Biochemist: The target is a DUF4399 domain-containing protein from a Gemmatimonadota bacterium.

Its sequence is: MVLGCGGGGDTQEADAGMAEEAAVPARVTITQPADGAVVDAGPVLFVMETEGLEIVEAGNMNPGTGHHHLVVNGDIDWALPVPNDPGVHYHMGLAQTEFTIEDLTPGEHRVISVVADGVHIPLDPPVADTITITVR

The starting minibinder, 69 residues long, is: VKVYEAAKYLAYKVIKRFERRGRKLTMEDIKAYEETFYKYAKSYDEEMREIRRYFIEELYEIYKKQQKQ

All structures and binding changes here come from a computational model, not from measurement.

Suppose someone swaps Y33F and Y40R into the binder. Would that be an upgrade for binding?

Structural biologist: No, a predicted downgrade. Binder Y33 hydrogen-bonds to the backbone of target A79, while binder Y40 bonds to the backbone of target V82 and P83 and lies against H69, N84, H91 and H120. The variant cannot be placed reliably. Losing both tyrosine hydroxyls may be why, but neither edit can be blamed alone.

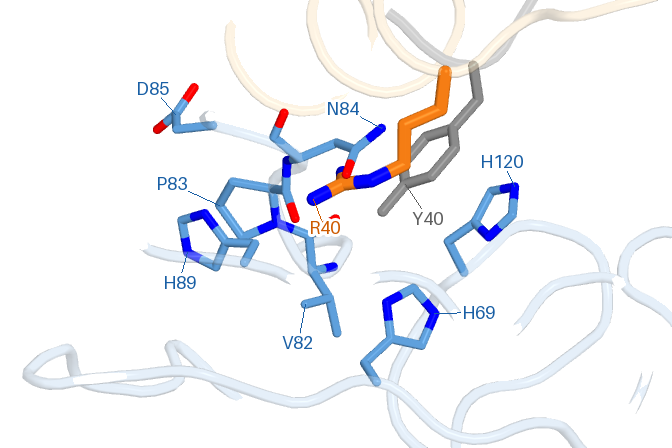
Y40R, overlaid on the earlier design's pose, with the old side chain gray, the new one orange and target residues including H69, V82, P83 and H120 blue. Only one of the repeated predictions is pictured each time, with dashes for its possible hydrogen bonds; some don't hold up in repeat predictions, and the text doesn't count them.

Biochemist: Is L10M together with F37Y deleterious to binding?

Structural biologist: Yes, it is predicted to be deleterious, so the starting design remains our template, the best so far. Binder L10 and F37 both rest on target V119, and the variant has no dependable pose. A new hydroxyl may suit that nonpolar spot poorly, though the methionine could also be responsible.

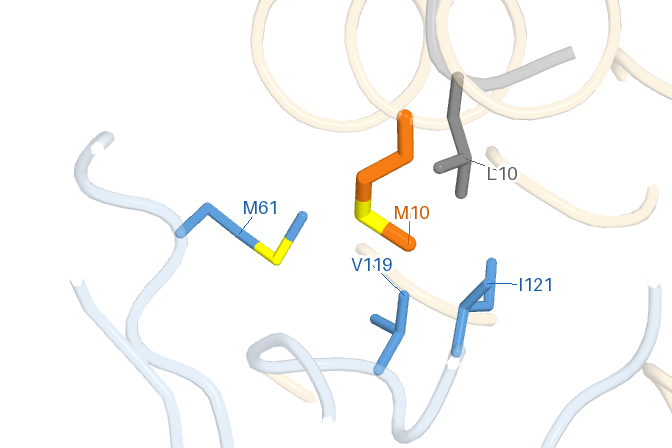
L10M, with target M61, V119 and I121.

Biochemist: Would you classify S43D as affinity-enhancing, affinity-reducing or neutral?

Structural biologist: Affinity-enhancing in the model, and it becomes the template. The serine, in helix 2, has no steady partner, whereas aspartate touches target A58 and hydrogen-bonds to H120. Its longer reach and hydrogen-bond-accepting carboxylate probably outweigh some packing lost elsewhere.

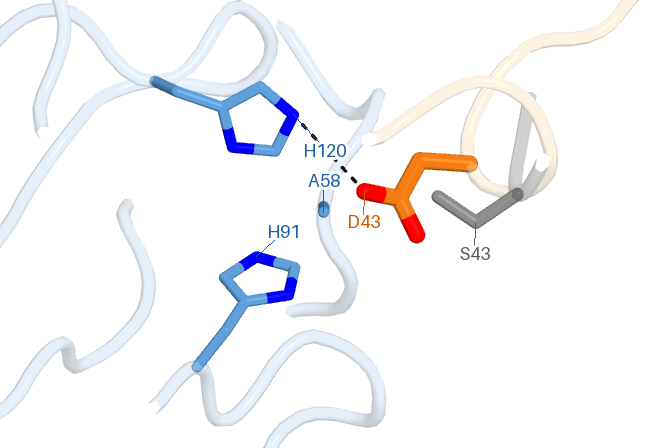
S43D, with target A58, H91 and H120.

Biochemist: Would swapping in R17F and R23H be an upgrade?

Structural biologist: No, a large computed downgrade. Binder R17, in helix 1, hydrogen-bonds to the backbone of target W78 and P122, and binder R23, in the following loop, forms a salt bridge with target D77. Phenylalanine cannot donate those bonds, and histidine is shorter and mostly uncharged, which may be why no convincing complex emerges.

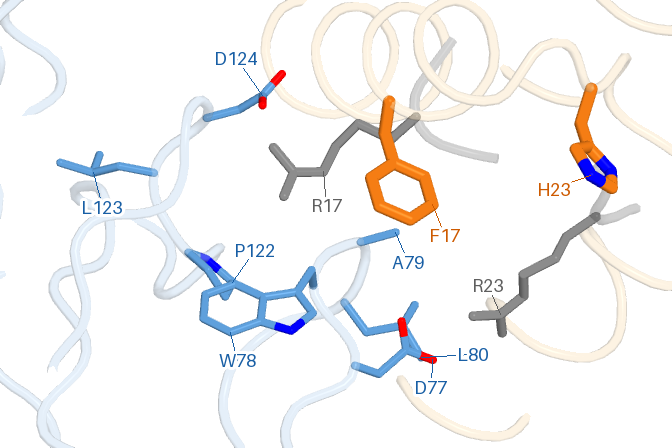
R17F and R23H, with target residues including D77, W78, P122 and D124.

Biochemist: Is R52I deleterious?

Structural biologist: No, it is predicted to be advantageous, and it is carried forward. Both side chains meet target V119 from helix 3, but with isoleucine, binder Y44 reaches that valine too. A compact hydrocarbon plausibly suits this nonpolar patch better than a flexible, charged chain.

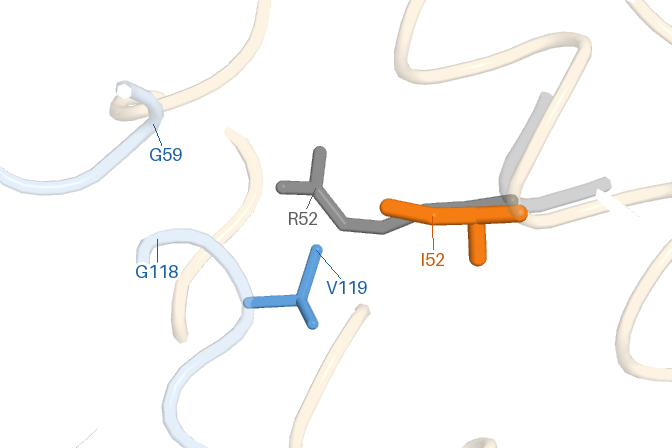
R52I, with target G59, G118 and V119.

Biochemist: How would you classify D43S on this new template?

Structural biologist: Strongly affinity-reducing, by prediction, so aspartate stays. The reversal removes the side chain that engages target A58 and H120, and the binder's placement becomes uncertain. This supports the idea that the bond to the histidine helps seat helix 2.

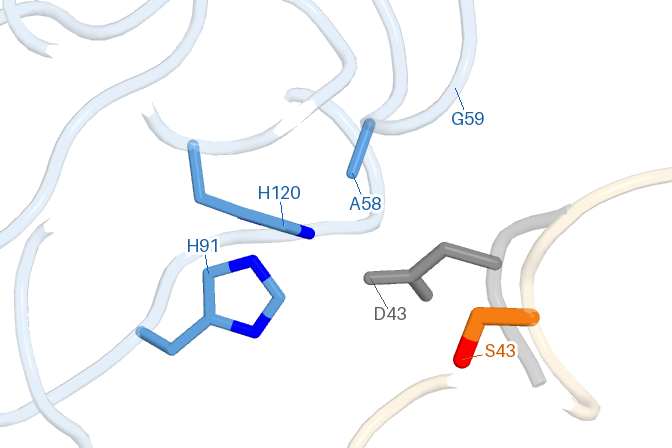
D43S, overlaid on the earlier design's pose, with target A58, G59, H91 and H120.

Biochemist: Suppose we put in D29V. Is that an upgrade?

Structural biologist: No, a large downgrade in modelled binding. In helix 2, valine touches target L80 just as aspartate does, while binder R17 loses its contact with target I121. A nonpolar residue beside a leucine sounds attractive, and the contacts do not really explain so large a drop.

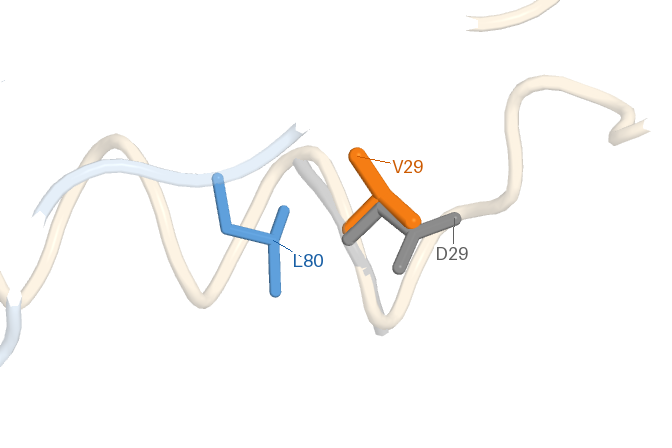
D29V, with target L80.

Biochemist: Is Y33W deleterious to binding?

Structural biologist: Yes, severely so in the prediction. The helix 2 tyrosine bonds to the backbone of target A79 and fits against L80, P81 and I121. Tryptophan keeps only the last two, and binder A32 also loses target L80. The bulkier ring, lacking the hydroxyl, seems to fit this target loop poorly.

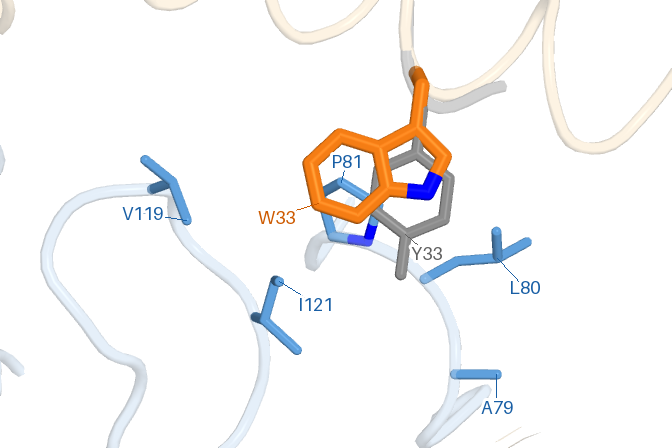
Y33W, with target residues including A79, L80, P81 and I121.

Biochemist: Is D29I affinity-enhancing, affinity-reducing or neutral?

Structural biologist: Strongly affinity-reducing, as computed. Isoleucine only grazes target L80, and binder R17 again loses target I121. Both replacements here are beta-branched and remove a negative charge, so the cost may lie in the binder's own helix or charge balance.

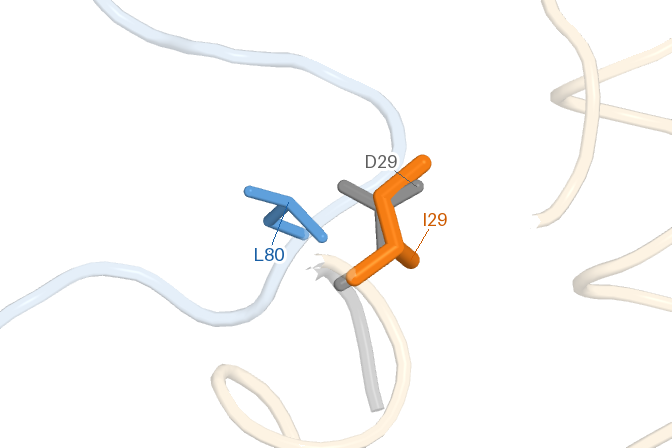
D29I, with target L80.

Biochemist: Would R23Y be an upgrade?

Structural biologist: No, a large predicted downgrade. The arginine's salt bridge to target D77 disappears, and tyrosine finds no lasting partner. Binder F37 gains target P81, while binder R17 loses target I121. The positive charge in this binder loop appears to matter.

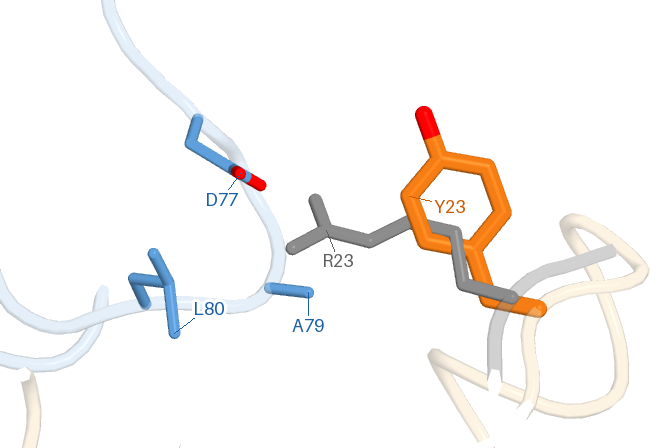
R23Y, with target D77, A79 and L80.

Biochemist: Is M48L deleterious?

Structural biologist: No, the model finds it advantageous, and it joins S43D and R52I in the template. From helix 3, methionine touches only target M61, while leucine also reaches G59 and V119. Binder F37 picks up target P81 as well. The branched side chain probably fills this nonpolar surface more snugly.

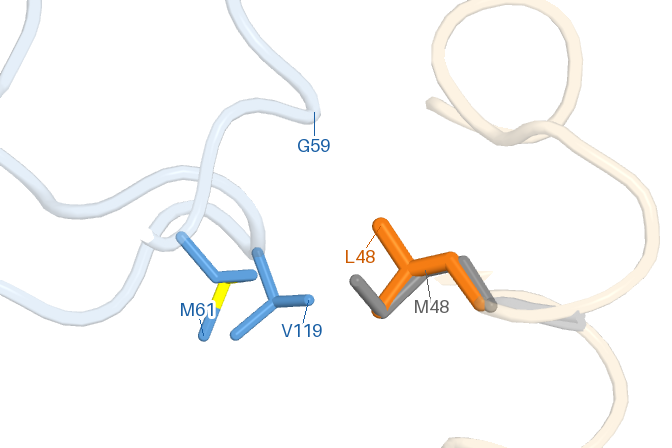
M48L, with target G59, M61 and V119.

Biochemist: How do you classify F18Y?

Structural biologist: Neutral for predicted affinity, so the template is unchanged. Either ring leans from helix 1 onto target A79. Binder R17 adds some packing against target D124, but the new hydroxyl finds no bonding partner on the target.

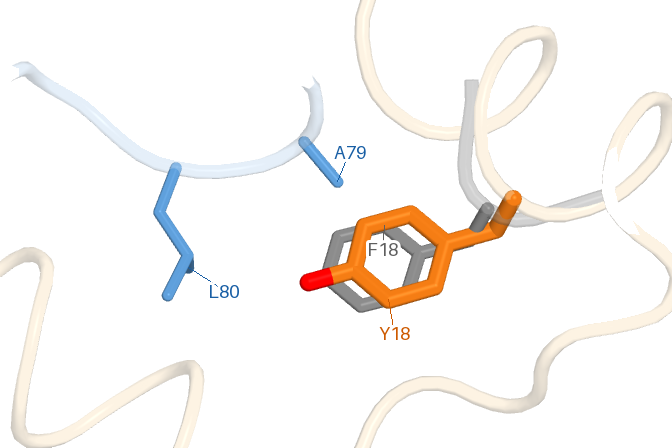
F18Y, with target A79 and L80.

Biochemist: Suppose someone swaps in Y33V. An upgrade?

Structural biologist: No, a downgrade in the model. Valine loses the backbone bond to target A79 and the contact with I121, and merely brushes L80 and P81. New contacts elsewhere, including a salt bridge from binder K13 to target D117, apparently fail to compensate. Every replacement tried here lacks the hydroxyl, suggesting that it matters along with the ring's fit.

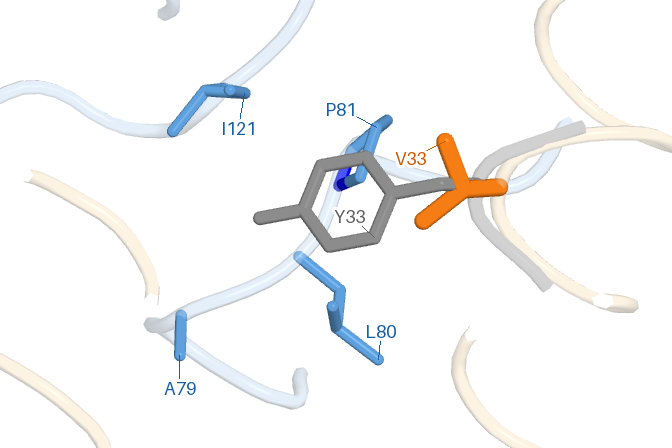
Y33V, with target A79, L80, P81 and I121.

Biochemist: Is the pair T36I and F37M deleterious?

Structural biologist: No, it is computed to be advantageous, and both edits enter the template. In helix 2, isoleucine keeps threonine's contact with target P81 and adds P83. Methionine keeps phenylalanine's contacts with target P81 and V119 and adds I121, while binder D29 loses target L80. Broader nonpolar coverage is the likely benefit, though the credit cannot be divided between the edits.

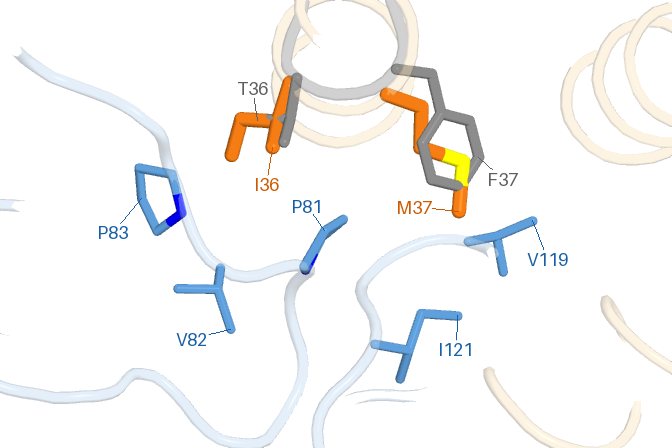
T36I and F37M, with target residues including P81, P83, V119 and I121.

Biochemist: Where would you place R20K: enhancing, reducing or neutral?

Structural biologist: Neutral for expected affinity, and the template keeps arginine. Both residues form a salt bridge from helix 1 to target D124, so either positive side chain seems to serve.

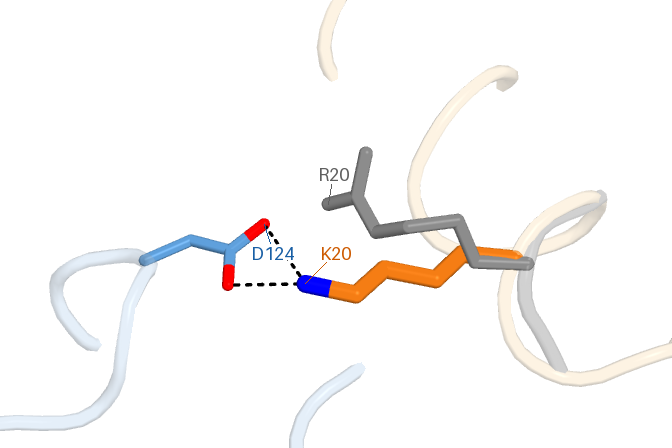
R20K, with target D124.

Biochemist: Would A7G be an upgrade?

Structural biologist: No, more of a wash in the prediction, and it is not kept. Neither residue at this helix 1 position makes steady contact with the target. Binder M37 loses target P81, at no evident cost.

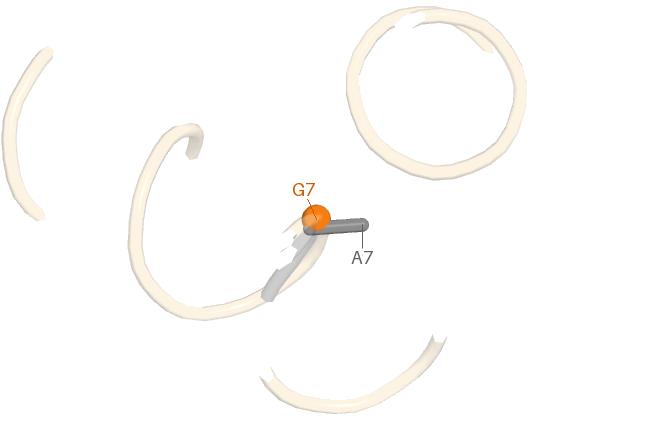
A7G, with no target residue close enough to be drawn.

Biochemist: Which design comes out best overall?

Structural biologist: The one carrying T36I, F37M, S43D, M48L and R52I. Its predicted binding is far better than the starting design's, and its interface is modelled with confidence.

Its sequence is: VKVYEAAKYLAYKVIKRFERRGRKLTMEDIKAYEEIMYKYAKDYDEELREIIRYFIEELYEIYKKQQKQ

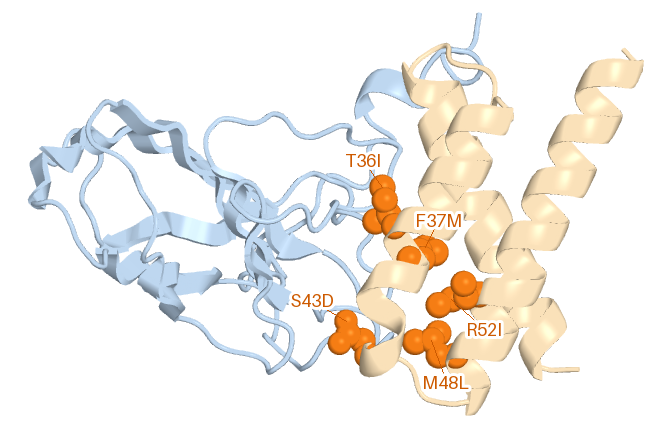
The whole final complex, with the target pale blue, the binder pale orange and the side chains that differ from the start as orange spheres.

Biochemist: So what does this target want from a binder?

Structural biologist: The predictions favor nonpolar packing across the target's loops, held in place by specific polar bonds. For packing, they favor aliphatic binder residues L48 and I52 around target V119, and the binder pair I36 and M37 across target P81, P83, V119 and I121.

For polar bonds, they favor an aspartate at binder position 43 facing target H120, and a tyrosine at 33 reaching the backbone of target A79. Binder Y40 and R17 also bond to the target's backbone and look worth keeping, although each is changed only alongside another edit. Positive side chains suit the target's acidic residues: arginine at binder position 23 for D77, and arginine or lysine at 20 for D124.

The predictions argue against tryptophan or valine at binder position 33, serine at 43 and giving up the charge at 23. They also disfavor valine or isoleucine at 29, so a nonpolar neighbor on the target is not reason enough to make a binder residue hydrophobic.